# Fitting a minibinder to pleckstrin homology domain-containing family J member 1

How does a small helical protein cover a surface where oily side chains lie among charged ones? Burying a leucine usually pays, but burying a charge strips away water, a cost that a polar partner must repay. That was the problem posed by pleckstrin homology domain-containing family J member 1.

The target sequence was: MRFNEKELCLYSSGPAIKEGRIHHKNPNAGFREGFKERWFKLRGNLLFYYRVNEFGGVHHKEPVGCLVIELCRVQREDESGLGFAFSICFDSDLDKKHFLMCSNQRQCDEWVDVLSECSYQNQKNKLMDLKNQIMDITGTDPLTSYSYQTK

The 92-residue binder began as: DLEELEKELEEMAKSVNALAKNANSEEMAILALKMAEVLEQMAEMVRVARIARSSGSSSSSSSSSSSVFRFREKFRELLELVREIIEVIRSQ

Predicted structure:
Amino acid sequence: MRFNEKELCLYSSGPAIKEGRIHHKNPNAGFREGFKERWFKLRGNLLFYYRVNEFGGVHHKEPVGCLVIELCRVQREDESGLGFAFSICFDSDLDKKHFLMCSNQRQCDEWVDVLSECSYQNQKNKLMDLKNQIMDITGTDPLTSYSYQTK
Amino acid sequence: DLEELEKELEEMAKSVNALAKNANSEEMAILALKMAEVLEQMAEMVRVARIARSSGSSSSSSSSSSSVFRFREKFRELLELVREIIEVIRSQ
């Protein structure tokens, strides 16, 4: 079924949580390859990126790639002289980082915030916190009070 | 399978919203509404994963993410937790 690729491309053209121009260094690129200017678009937990053509345009139905923002760490990179940069490192490949350079600190902070909040783990943590607050109001969870947090 | 999970998350969000309307305190109502919002966000995440899978899943051949199947199993654990929370709220 080859139209599955078309559905992903169509999904990428819909409304985004955040989008903008970022310089990206793919971890599989050689050390001699520099950063490439890409248009990044976050929709749900899918981070699409697009080629920016020589006229500054973007073909929004033709993503170059897509990163699924799950089981990863999004970290600021205040260190290596990259300016306003952050990285994405996936648990499946801890040795390889995607480096992303923004135009200013505010854009970098905004990207880190939205990418950190879109993950399954962040949503699960919010739900567990809400569960704990509900249990405090209604009494104790029998399983929790059994082990080490007796009333 | 992902379609079923998405629908279950949406139904649970609706159930939690209904519980918020009948909550025995304003504090419980606020917490229930926040929980419903998280469930709606999770349903969106499942919808997105379903779309990514149906597109020939370059993500499944990528080393950058866990498989969509493992993603489904994580959400099933949360469904049981949410059902327990709903029963606690209803017992009030």

Every structure here was predicted, and every binding outcome was computed from those structures rather than measured.

Initially, the binder's second and third helices lay along the target helix running from Tyr120 to Thr138. Each design was made from the best one so far, the parent sequence, and replaced it only by improving on it.

## The second helix and the start of the third

The first design combined Met45Glu, Val48Ile and Ser54Gln, and predicted affinity fell far below that of the parent sequence. Binder Met45 had rested against target Ser119, Tyr120 and Gln123, and binder Val48 against target Leu46, while position 54 had no regular partner. The variant could not be placed reliably on the target. An acid at position 45 may have been poorly tolerated, though the substitutions were not tested separately.

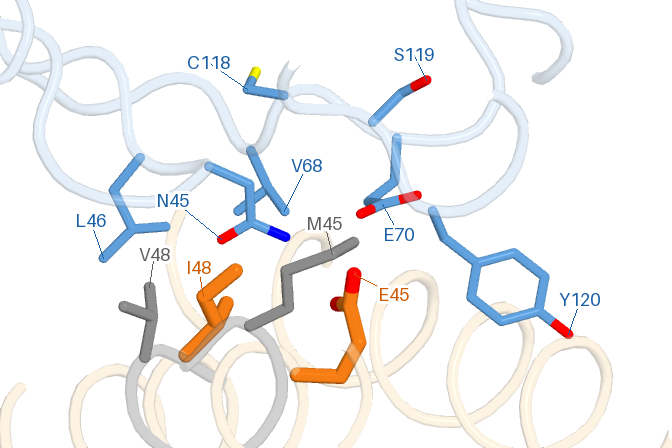
Met45Glu and Val48Ile are overlaid on the earlier pose near target Leu46, Glu70 and Tyr120, with old side chains gray, new ones orange and target residues blue. Throughout, dashed lines are the polar contacts of just the one model drawn; only those that persist from model to model count as bonds in the text.

Gln41Ala, Ile51Tyr and Ser54Thr together seemed neutral for predicted binding and were not kept. Before and after, binder position 41 only grazed target Gln123, position 51 only grazed target Glu7, and position 54 stayed free. The pose moved, but these side chains apparently had little contact to lose.

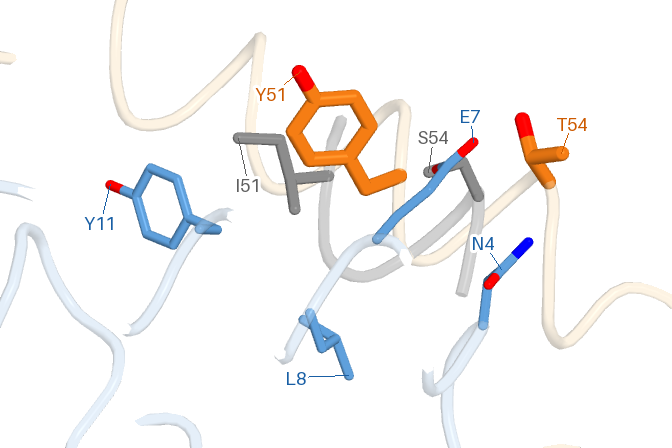
Ile51Tyr and Ser54Thr appear with target Asn4, Glu7, Leu8 and Tyr11.

Modelled binding by the Ser54Ala and Phe71Gln design surpassed that of the parent sequence, and both substitutions were carried forward. Binder Ala54 brushed target Asn4, while Gln71, on the third helix, gave up the phenylalanine's contact with target Glu70. The binder resettled, bringing its Met35 against target Ile134 and its Leu39 against target Leu127. The benefit may have come from that repositioning.

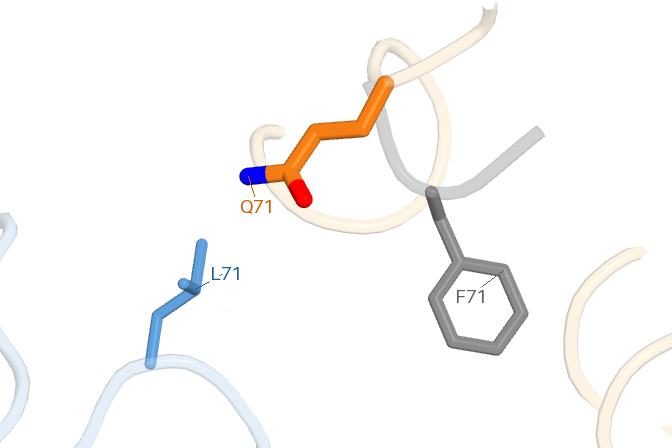
Phe71Gln appears near target Leu71, with the old binder overlaid on the new pose.

## The margins of the helical face

Against this new parent sequence, the Arg47Met and Glu77Lys design ranked lower for predicted binding. Binder position 47 lost its faint contact with target Tyr11, and position 77 had no stable partner with either charge. Those local changes explained little, although the pose shifted and binder Leu39 and Ile51 left target Leu127 and Leu8, respectively.

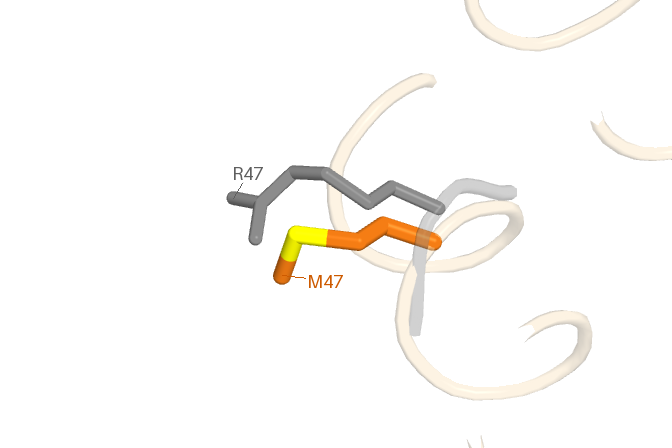
Arg47Met is shown with the old binder overlaid on the new pose and no target residue near enough to draw.

What Glu27Met and Val68Ala produced was weaker predicted binding. Binder Met27 lay against target Ile137 as the glutamate had, and binder position 68 remained disengaged. Meanwhile, binder Met35 and Leu39 slipped off target Leu127, which may have outweighed any benefit from an oilier residue at 27.

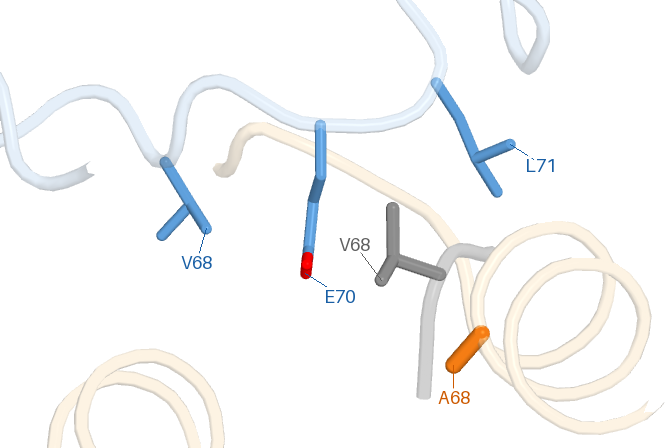
The binder's Val68Ala appears with the target's Val68, Glu70 and Leu71.

With Ile51Leu and Ser64Gly, computed affinity decreased. Binder Ile51 had reached target Glu7 and Leu8, whereas leucine kept only Glu7, suggesting that side-chain branching mattered. Loop position 64 held no lasting contact either way, although glycine could have made the loop floppier.

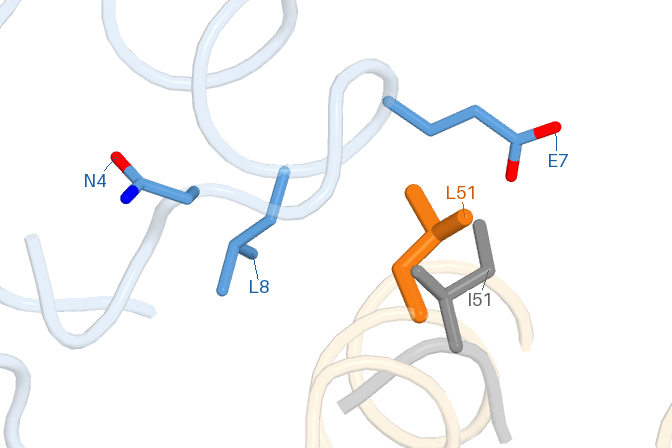
Ile51Leu is shown beside target Asn4, Glu7 and Leu8.

Val48Lys, Gln71Arg and Ile85Ala seemed to leave predicted binding about where it was, so the parent sequence stayed. Binder Lys48 retained the valine's contacts with target Tyr11 and Leu46, Arg71 formed a salt bridge with target Glu70, and Ala85 met target Lys131. However, binder Glu44 lost its hydrogen bond to target Tyr11. Gains and losses may have cancelled.

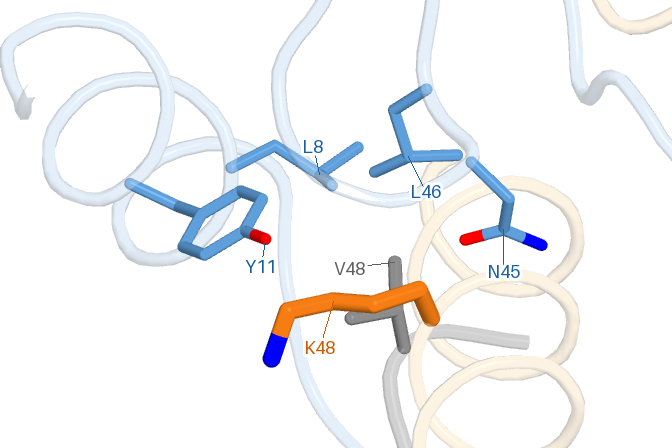
Val48Lys appears among target Leu8, Tyr11, Asn45 and Leu46.

## Along the target helix from Tyr120 to Ile137

Predicted binding by the Glu27Gln and Lys34Arg design trailed that of the parent sequence. Both binder positions kept their partners, target Ile137 and Leu130, so their own contacts offered no explanation. Elsewhere, the shifted binder lost a salt bridge between its Glu44 and target Arg43.

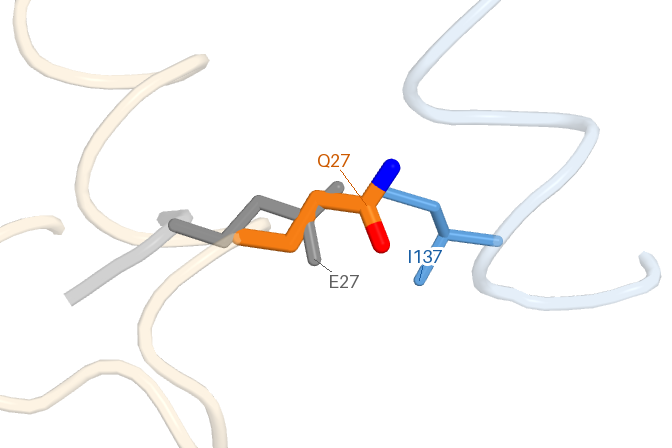
Glu27Gln is shown beside target Ile137.

Compared with the parent sequence, the Glu27Asp, Val38Ile and Lys74Arg design ranked lower for modelled binding. The binder's shorter Asp27 scarcely reached target Ile137, and Ile38 kept target Lys126 and Leu127 but lost Gln123. Binder Arg74 gained contact with target Tyr120, apparently too little to offset the poorer fit of the second helix.

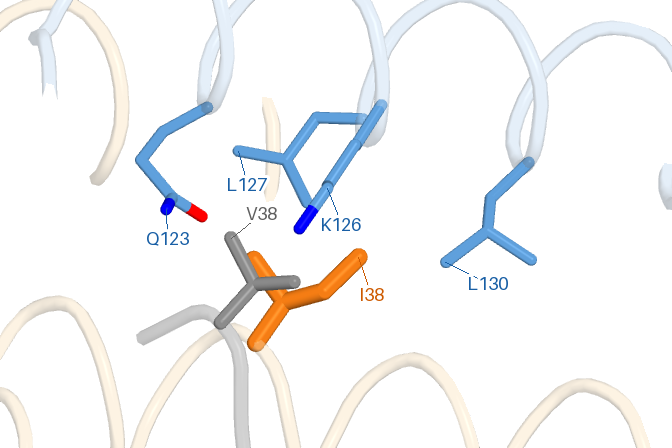
Val38Ile appears with target Gln123, Lys126, Leu127 and Leu130.

Leu31Phe with Ser57Ala produced weaker computed binding. Binder Leu31 had touched target Gln133 and Ile134, and the larger ring also reached target Leu130 and Ile137. Loop position 57 stayed unengaged. The contacts did not explain the loss, a reminder that touching more surface need not mean fitting it better.

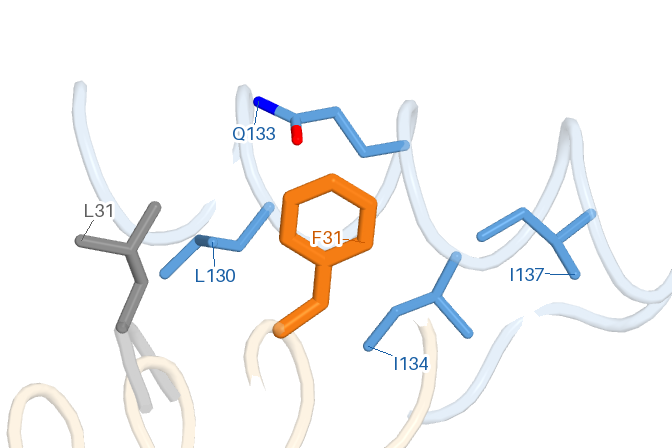
Leu31Phe appears with target Leu130, Gln133, Ile134 and Ile137, with the old binder overlaid on the new pose.

## The second helix and its adjoining loop

With Met45Arg, Val48Gly and Ser59Arg, predicted affinity increased, and this became the parent sequence. Binder Met45 had lain against target Asn45, Tyr120 and Gln123. Arginine formed a salt bridge with target Glu70 and a hydrogen bond to the backbone of target Cys118, while its own backbone bonded to target Asn45. That nearby acid might also explain the earlier result with glutamate at 45.

Binder Gly48 gave up the valine's packing against target Tyr11 and Leu46, perhaps letting the helix settle differently. In the binder's loop, where Ser59 had lacked a partner, arginine paired with target Glu5, hydrogen-bonded to the backbone of target Pro63, and joined backbone to backbone with target Cys66. Both arginines thus found acids, though no single substitution could be credited.

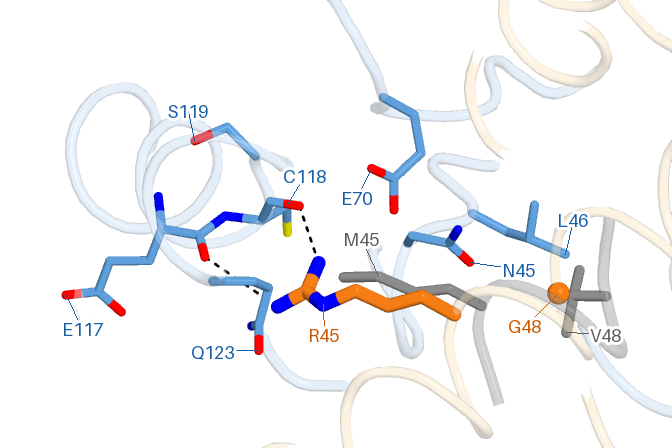
Met45Arg and Val48Gly appear with target Asn45, Leu46, Glu70 and Cys118.

Met35Leu and Ser55Ala seemed to help predicted binding, and both joined the parent sequence. Binder Met35 had only skimmed target Leu127 and Leu130, whereas leucine settled against Leu130. Binder Ala55 kept the serine's contact with target Leu8 and added a hydrogen bond from its backbone to target Arg2. Nonpolar side chains plausibly suited these leucines. Nearby, binder Ser61 gained a backbone hydrogen bond with target Cys66.

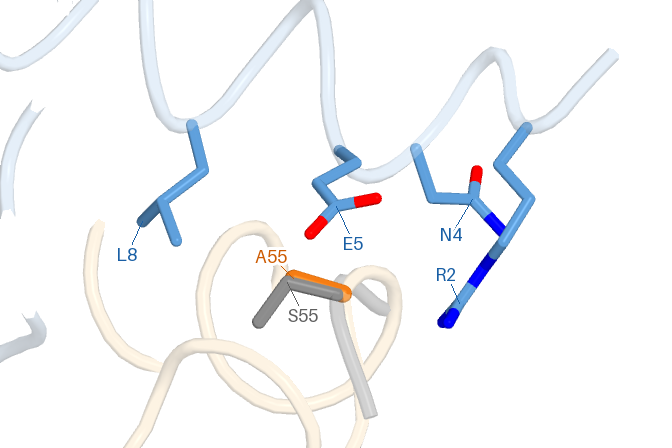
Ser55Ala is shown with target Arg2, Asn4, Glu5 and Leu8.

## The third helix and the loop before it

Set against that parent sequence, the Ser67Asn and Ile85Leu design ranked about equally for predicted binding and was not retained. Where binder Ser67 had grazed target Leu71, asparagine hydrogen-bonded to the backbone of target Glu70 and Leu71. Binder Leu85 kept target Lys131 but lost Leu127, possibly offsetting that gain.

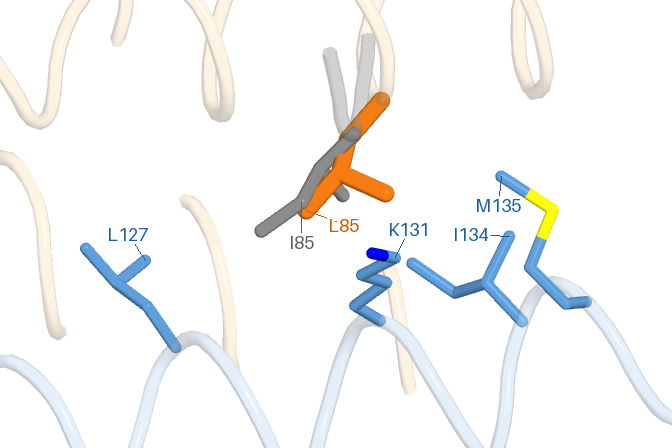
Ile85Leu appears with target Leu127, Lys131, Ile134 and Met135.

What Glu84Arg and Ile85Leu produced together was weaker modelled binding. Binder Glu84 had formed a salt bridge with target Lys131, whereas arginine merely brushed target Pro142 and Leu143. Binder Leu85 again left target Leu127. Because Ile85Leu had also appeared in a neutral design, the charge reversal was the likelier cause, although it was never tested alone.

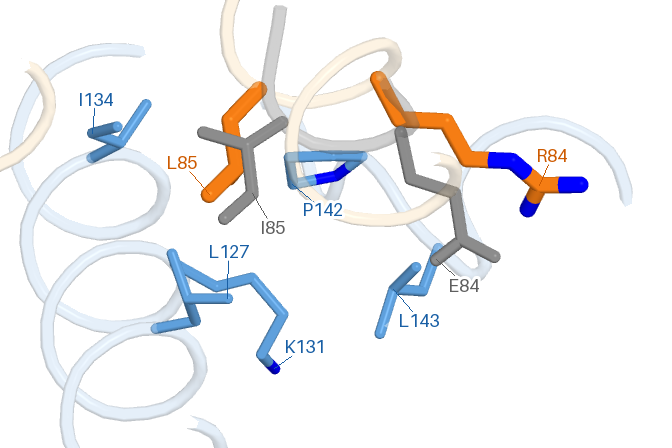
Glu84Arg and Ile85Leu appear with target Leu127, Lys131, Pro142 and Leu143.

With Ser61Ala and Phe75Tyr, expected affinity decreased. Binder Tyr75 hydrogen-bonded to target Glu70, against which the phenylalanine had rested, but binder position 61 lost its backbone bond with target Cys66. Alanine has the same backbone groups as serine, so a change in loop shape may have been responsible.

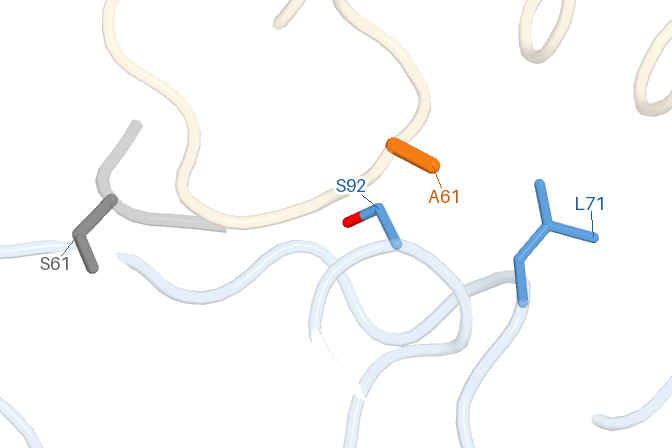
Ser61Ala appears with target Leu71 and Ser92, with the old binder overlaid on the new pose.

## The whole interface

The best design carried Met35Leu, Met45Arg, Val48Gly, Ser54Ala, Ser55Ala, Ser59Arg and Phe71Gln. Its predicted binding was far better than the starting design's, and its interface was modelled with confidence.

Its sequence was: DLEELEKELEEMAKSVNALAKNANSEEMAILALKLAEVLEQMAERVRGARIARAAGSSRSSSSSSSSVFRQREKFRELLELVREIIEVIRSQ

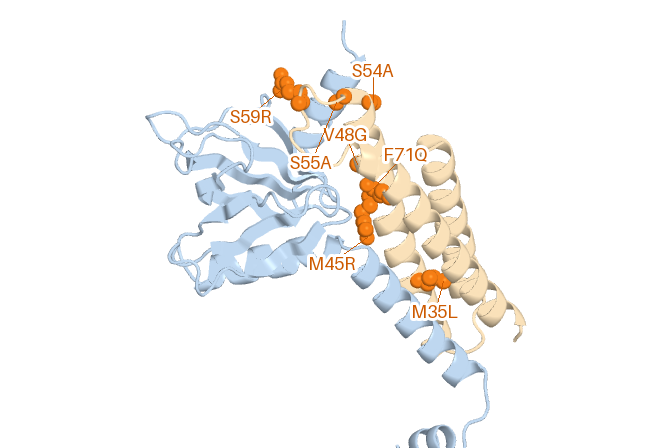
The final complex shows the target in pale blue and the binder in pale orange, with side chains that differ from the start as orange spheres.

The predictions favored a nonpolar face, built from binder Met28, Leu31, Leu35, Val38, Leu78, Leu81, Val82, Ile85, Val88 and Ile89, against the target helix bearing Leu127, Leu130, Ile134 and Ile137. Around it they favored complementary charges, with binder Arg45, Arg50 and Arg59 facing target Glu70, Glu7 and Glu5, and binder Glu84 facing target Lys131. They also favored small residues at binder positions 48, 54 and 55, isoleucine at 51 beside target Leu8, and a loop able to pair its backbone with target Cys66.

Because substitutions always came in groups, the warnings were tentative. The predictions disfavored designs that placed an acid at binder position 45, reversed the charge at 84, put an aromatic ring at 31, or replaced the binder's Glu27 or Ser61.